# Changes to a nanobody against an Emericellopsis thioesterase domain-containing protein

The target is a thioesterase domain-containing protein from Emericellopsis.

Target sequence: MTADTITHEARSHHLQAVRQRLISNAPLYNFLLSPSTIVRSSAGEVVLHLPLDACHVNSRGTVHGAVSSAIVDFSTGLAIASHDLRDTTGASVDMHVSYLGTAKVGDTLEIVATAEKVGGSMAFTNCKINRIDGDDRVPVSMGRHTKFVKIGQKKPEEKNQG

Starting nanobody, numbered sequentially: QVQLVESGGGLVQAEGSLRLSCLVSGDVSTVTEIGWYRQAPGKQREFVARIISNGKLTYADSVRGRFTISKDNSKKTLYLQMGSLQPEDTAVYYCRLLAERTYWGQGTQVTVSS

Folding the sequences together gives this model.
Amino acid sequence: MTADTITHEARSHHLQAVRQRLISNAPLYNFLLSPSTIVRSSAGEVVLHLPLDACHVNSRGTVHGAVSSAIVDFSTGLAIASHDLRDTTGASVDMHVSYLGTAKVGDTLEIVATAEKVGGSMAFTNCKINRIDGDDRVPVSMGRHTKFVKIGQKKPEEKNQG
Amino acid sequence: QVQLVESGGGLVQAEGSLRLSCLVSGDVSTVTEIGWYRQAPGKQREFVARIISNGKLTYADSVRGRFTISKDNSKKTLYLQMGSLQPEDTAVYYCRLLAERTYWGQGTQVTVSS
């Protein structure tokens, strides 16, 4: 499938399914990211909100760096899926995360993940994580994530024989 | 367009109670959270309480145990039941809805006299 043939409704439905599968299959994602919502998407881009709670912060009440890394991992996979509606999001090759600022319980993060390039075998993605402050977006962290992927993946074949 | 209209504020004596309401109108596609903030004169607006999309409630430490947030989806109304009110709870209380963008009500004044 190409981005030109994908409707907004089909992409949105697919991304909700991928998000749910990632959360259901990984206790880490379930614990940290089940409160997240997909607020918009387009080909190769997904935007999520994550309301912060006690599980996201350290003893000083500010967001763990490891939580930022988990967000980058999760959201960039969704960005790849948003590109061509693939079922699986590939395997990590490398990830780089920069920690730019802080956020606390009561804040909500805006997470903008983008698939900059989806090639034959490799996807190059980025993620910006901001704290929402009215109409302003205050940087918290940012990341880059390179993944090994297969283009145009099909779901596993069902056996037609008993 | 989304509009938020707060009501229920007023003057109350210390240890009294008030219930604030926030009526939500308009079409909102995906709601991340809805909640209450407050701003006392000369201070920054501060978080009070919220309900996130999965129903979980979060309260600021200063109000936990005294305030209860709730909503009635059939009436499109968010509530804040405030009990054991103290003069330091005096503020303009704002309803806030976060979806693709942030929406604020115009606020309702709560004044707690000693």

All structures and binding outcomes here are computed rather than measured.

Step 1. I52F changes Ile52 in the binder's CDR2, which rests against target Pro51. In this model, it appears to leave the binder much worse at binding than the starting design, which remains the template. No reliable complex is predicted, perhaps because the ring does not fit these surroundings.

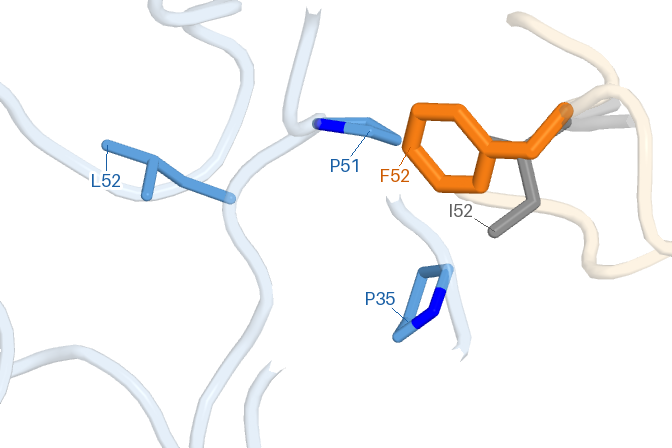
I52F (old side chain gray, new orange) beside target Pro35, Pro51 and Leu52 (blue). Dashes in these pictures mark polar contacts in a single prediction; a bond that most other predictions lack is treated as absent in the text.

Step 2. I52F+T58S pairs the same change with one at CDR2 Thr58, which grazes target Asp53 and Val105. The variant gains predicted affinity and becomes the template. Phe52 lies against target Pro35, Pro51 and Asp53, and Ser58 hydrogen-bonds to that aspartate. Binder Ser53 and Asn54 now reach target Pro35, and binder Thr30 meets target Thr37, while binder Thr102 stops packing against target Gly134. Since I52F alone fares badly, removing the methyl group at position 58 probably lets the ring settle onto the prolines.

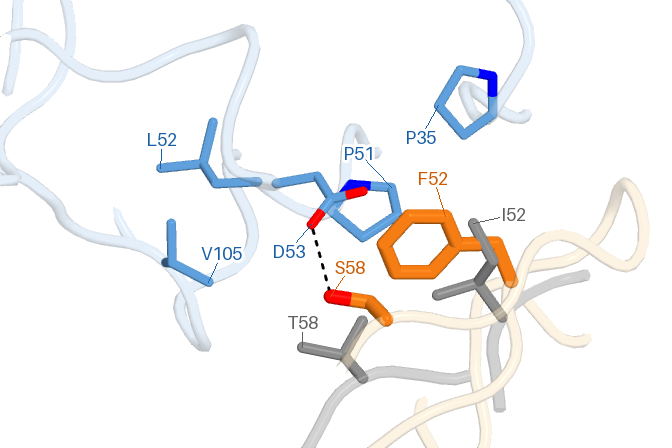
I52F+T58S with target Pro35, Pro51, Asp53 and Val105.

Step 3. R50L replaces CDR2 Arg50, which contacts target Pro51 and Gly106 and hydrogen-bonds to target Thr108 and the backbone of target Leu52, Gly106 and Asp107. The binder bearing it falls far short of the template in the predictions. Its placement is uncertain, likely because a leucine side chain can make none of those hydrogen bonds.

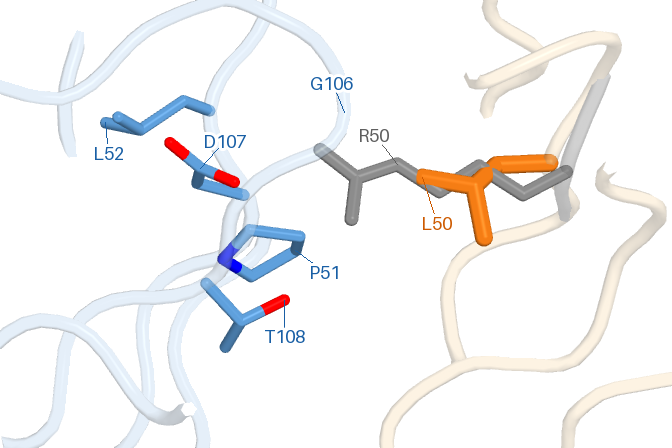
R50L, overlaid on the template's pose, with target Leu52, Gly106, Asp107 and Thr108.

Step 4. F52L replaces the binder ring that spans target Pro35, Pro51 and Asp53. The complex is predicted to form less readily. The leucine reaches only Pro51, and binder Ser58 loses its bond to Asp53, suggesting that a smaller side chain covers this patch poorly.

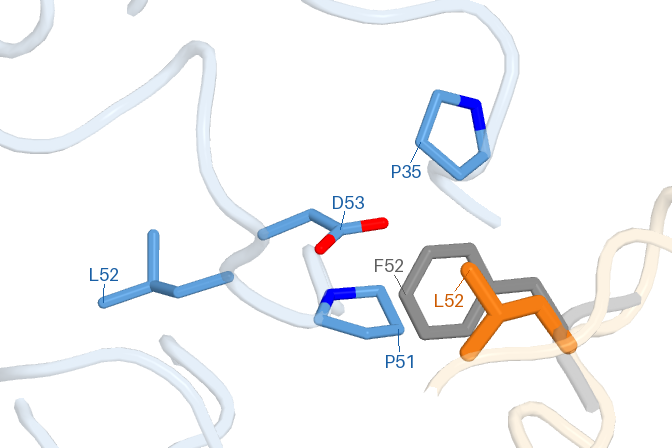
F52L with target Pro35, Pro51 and Asp53.

Step 5. T30S+S58Q alters CDR1 Thr30, which touches target Thr37, and CDR2 Ser58, which bonds to target Asp53. Together they severely impair modelled binding. No dependable arrangement emerges. Glutamine may crowd binder Phe52, but neither change is tested alone.

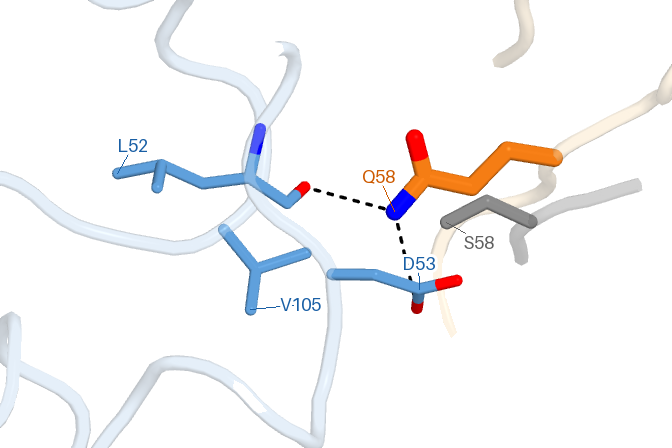
S58Q with target Leu52, Asp53 and Val105.

Step 6. F52P+K56R changes the binder's ring over the target prolines and CDR2 Lys56, which forms a salt bridge with target Asp53. The variant is expected to bind more weakly than the template. Pro52 touches only target Pro51, and Arg56 finds no lasting partner. Binder Thr30, Thr32 and Ser53 lose contacts with target Thr37 or Pro35, while new ones form at target Ser36, Val39 and Pro51. Losing either the ring or the salt bridge could be responsible.

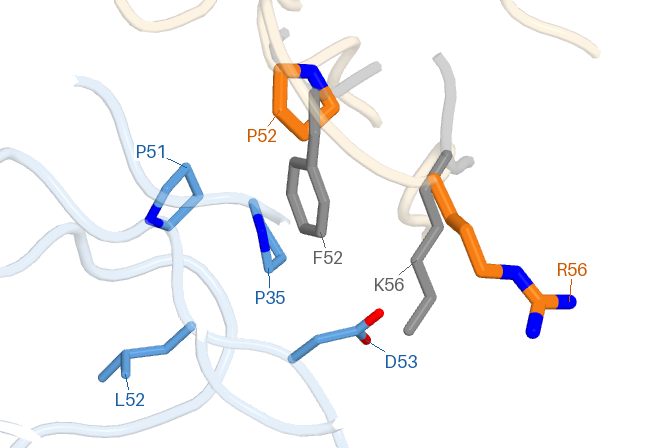
F52P+K56R with target Pro35, Pro51 and Asp53.

Step 7. T30I+S58T changes binder Thr30, next to target Thr37, and binder Ser58, the partner of target Asp53. In this model, the pair appears to make binding much worse. No trustworthy complex results. Phe52 again sits with Thr58 in the binder, as in step 1, which may explain this, though Ile30 could contribute.

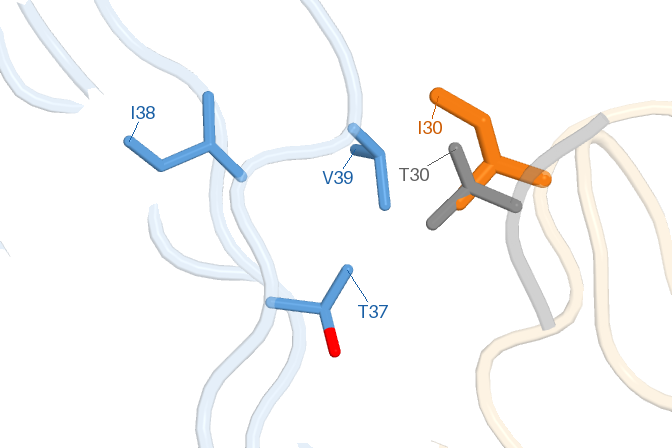
T30I with target Thr37, Ile38 and Val39.

Step 8. F52D puts a carboxylate where the binder's ring meets target Pro35, Pro51 and Asp53. The variant loses a great deal of predicted affinity. Asp52 only brushes the prolines. Binder Asn54 gains a bond to the backbone of target Ser34, but binder Arg50 loses its packing against target Gly106 and its bonds to target Asp107 and Thr108. A negative charge probably suits neither the nonpolar prolines nor the nearby aspartate.

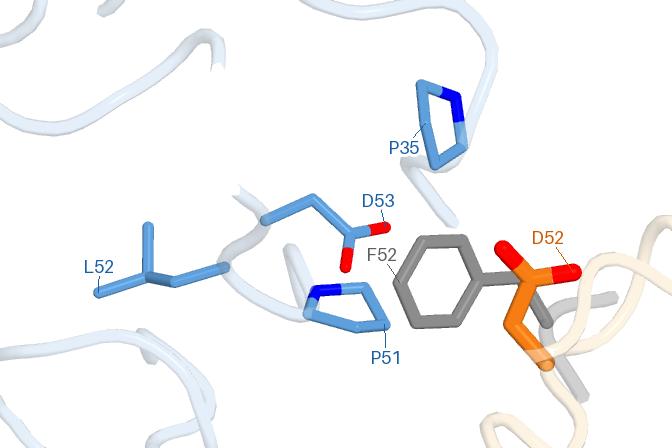
F52D with target Pro35, Pro51 and Asp53.

Step 9. F52Y+S53V adds a hydroxyl to the same ring and replaces CDR2 Ser53, which hydrogen-bonds to the backbone of target Pro35. This binder is predicted to underperform the template by a wide margin. It cannot be placed reliably. Valine lacks serine's hydroxyl and tyrosine may be too long, so either could be the cause.

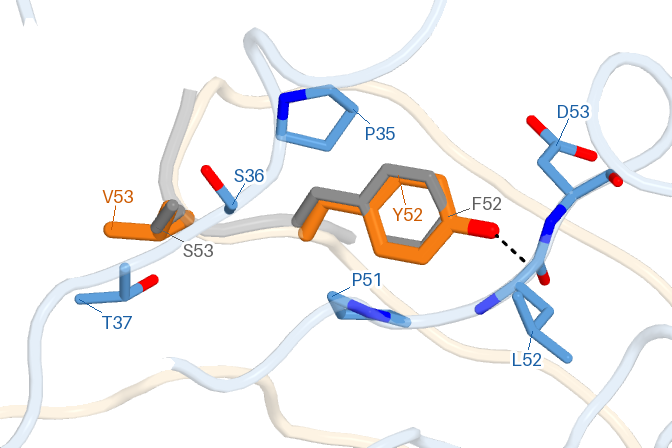
F52Y+S53V with target Pro35, Ser36, Pro51 and Asp53.

Step 10. R96K changes CDR3 Arg96, which has no stable contact with the target. The complex is predicted to form more readily, and the variant becomes the template. Lys96 makes no stable contact either, so the contacts do not explain the gain.

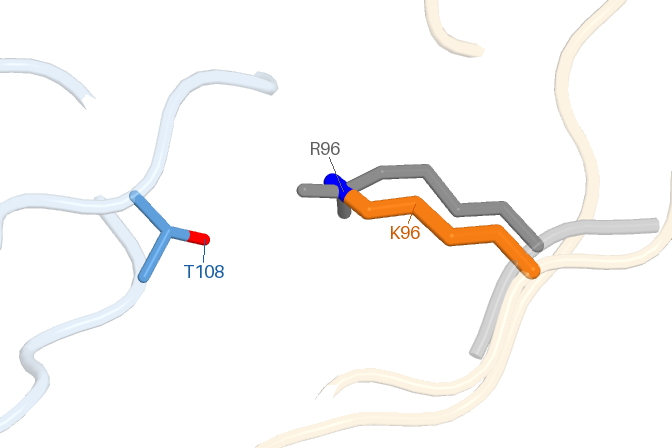
R96K with target Thr108.

Step 11. F52D+A99L replaces the binder's proline-facing ring and CDR3 Ala99, whose backbone hydrogen-bonds to target His49. The pair greatly impairs computed binding. No clear binding mode is found. Asp52 is unfavorable alone in step 8 and may account for this, leaving the effect of Leu99 unknown.

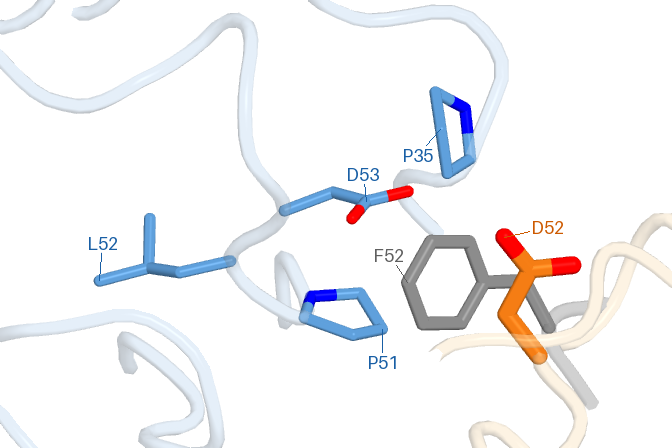
F52D with target Pro35, Pro51, Leu52 and Asp53.

Step 12. T32R changes CDR1 Thr32, which hydrogen-bonds to target Thr37 and His49 and sits against target His49 and Pro51. The variant is expected to bind far more weakly than the template. Its position on the target is unresolved, probably because arginine is too long for this close-fitting site.

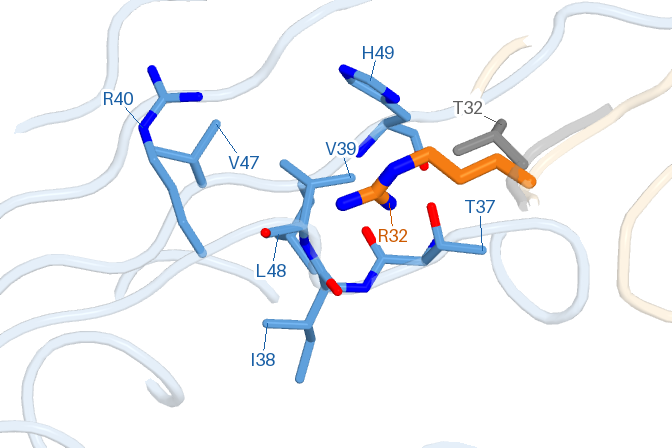
T32R, overlaid on the template's pose, with target Thr37, Val39, Arg40 and His49.

Step 13. S29P+T30N alters CDR1 Ser29, which has no lasting target contact, and Thr30, which leans on target Thr37. In this model, the pair appears to leave the binder better at binding, and both changes enter the template. Pro29 still makes no lasting contact, and Asn30 skims target Gln16, Thr37, Ile38 and Val39. In CDR3, Glu100 gains a salt bridge with target Arg40. A stiffer or reshaped CDR1 may favor that pairing, but neither change can be credited separately.

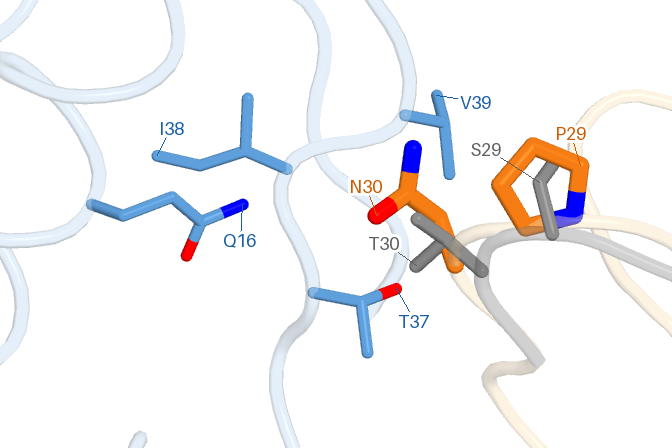
S29P+T30N with target Gln16, Thr37, Ile38 and Val39.

Step 14. R50S+E100R changes binder Arg50, bonded to target Leu52 and Gly106 through Thr108, and binder Glu100, paired with target Arg40. Predicted affinity drops sharply. The complex is too uncertain to describe. Serine is probably too short for the arginine's network, and Arg100 may repel target Arg40.

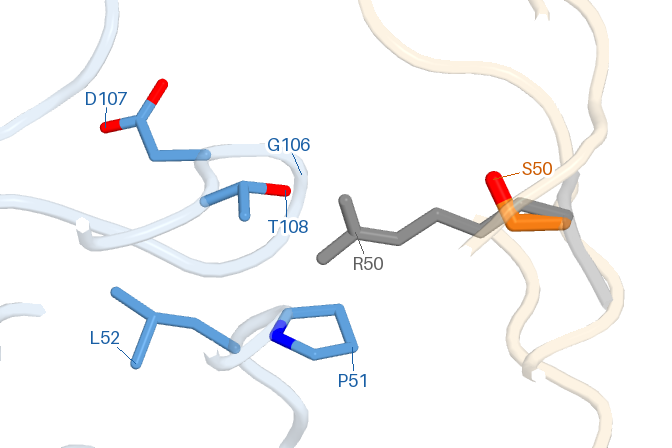
R50S, overlaid on the template's pose, with target Leu52, Gly106, Asp107 and Thr108.

Step 15. T32I removes the hydroxyl of binder Thr32, the hydrogen-bond partner of target Thr37 and His49. The binder bearing it trails far behind the template in the predictions. No convincing placement appears. Together with step 12, this suggests that the site needs a side chain both small and polar.

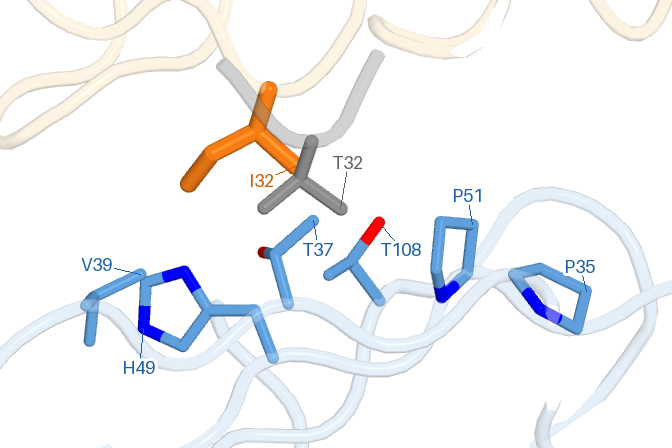
T32I with target Thr37, His49 and Pro51.

Step 16. F52L, now on the current template, replaces the ring touching target Pro35, Pro51 and Asp53. The modelled complex forms less readily. This time leucine keeps both prolines but still misses Asp53, again pointing to the value of phenylalanine's broader surface.

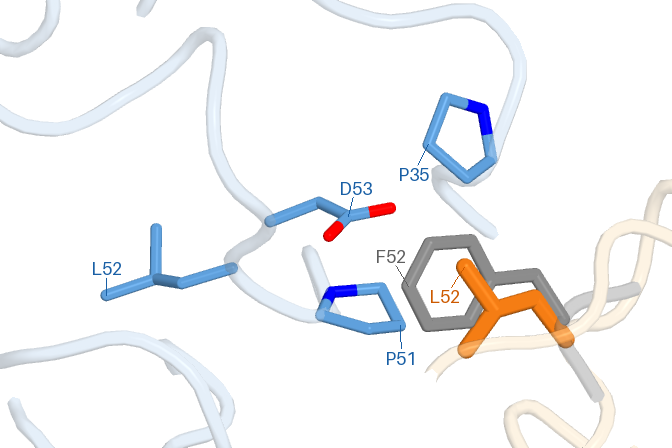
F52L with target Pro35, Pro51, Leu52 and Asp53.

Step 17. R50V+L98H replaces binder Arg50, with its bonds to the target backbone, and CDR3 Leu98, which lies against target His49 and Thr108. The changes strongly impair predicted binding. No reliable structure results. Losing the arginine is probably enough, as in step 3, though His98 may add to the cost.

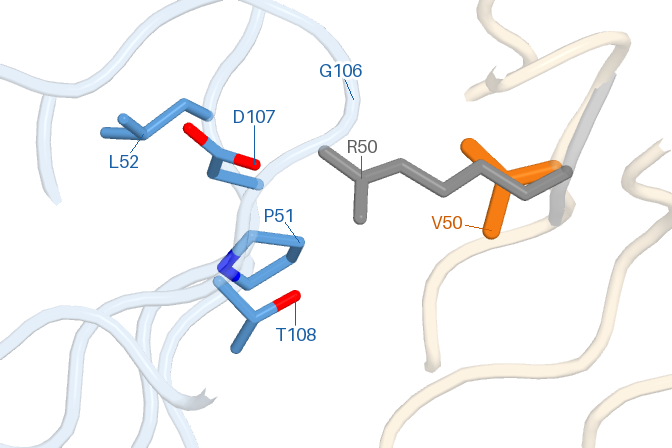
R50V, overlaid on the template's pose, with target Leu52, Gly106, Asp107 and Thr108.

Step 18. V31A+L98H shortens CDR1 Val31, in faint contact with target Thr37, and again replaces binder Leu98 beside target His49 and Thr108. The variant is expected to show much weaker binding than the template. His98 touches and hydrogen-bonds to target His49 but no longer covers Thr108, and binder Thr32 loses its own bond to His49. The two binder residues may compete for that histidine, although a role for Ala31 cannot be excluded.

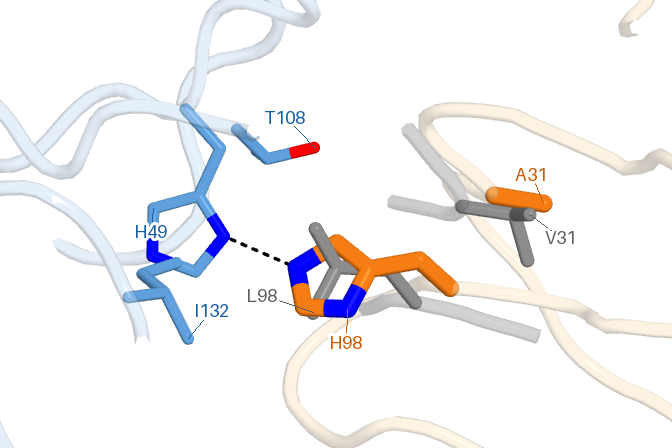
V31A+L98H with target His49, Thr108 and Ile132.

The best design is the template from step 13, carrying S29P+T30N+I52F+T58S+R96K. It is predicted to bind far better than the starting nanobody, and its interface is modelled with confidence.

Final sequence: QVQLVESGGGLVQAEGSLRLSCLVSGDVPNVTEIGWYRQAPGKQREFVARIFSNGKLSYADSVRGRFTISKDNSKKTLYLQMGSLQPEDTAVYYCKLLAERTYWGQGTQVTVSS

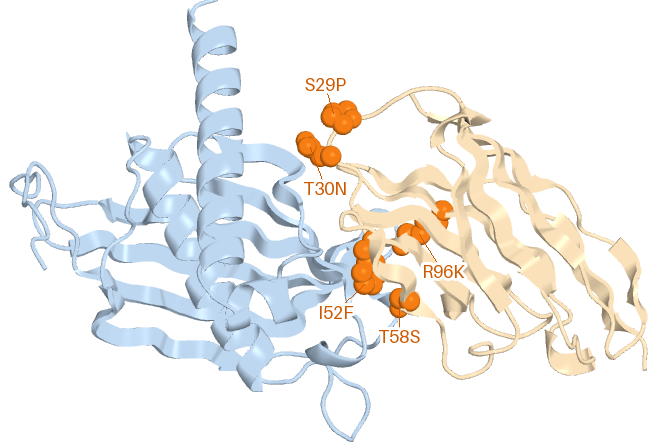
The final complex, with the target pale blue, the binder pale orange and side chains that differ from the start as orange spheres.

The predictions favor a binder built around Arg50, whose long side chain bonds to the target backbone and Thr108, and a small, polar Thr32 between target Thr37, His49 and Pro51. They also favor a nonpolar aromatic ring, Phe52, across target Pro35, Pro51 and Asp53, provided a small Ser58 accompanies it. Around this core, the best design keeps Ser53 bonded to target Pro35, a hydrophobic Leu98 against target His49 and Thr108, and salt bridges from Lys56 to target Asp53 and from Glu100 to target Arg40. Binder Lys96 and the Pro29–Asn30 pair also help, apparently indirectly.

The predictions disfavor replacing binder Arg50, putting a long or nonpolar side chain at position 32, and putting a smaller or acidic one at position 52. Larger residues at position 58 and histidine at position 98 also look unfavorable, although that evidence comes mostly from paired changes.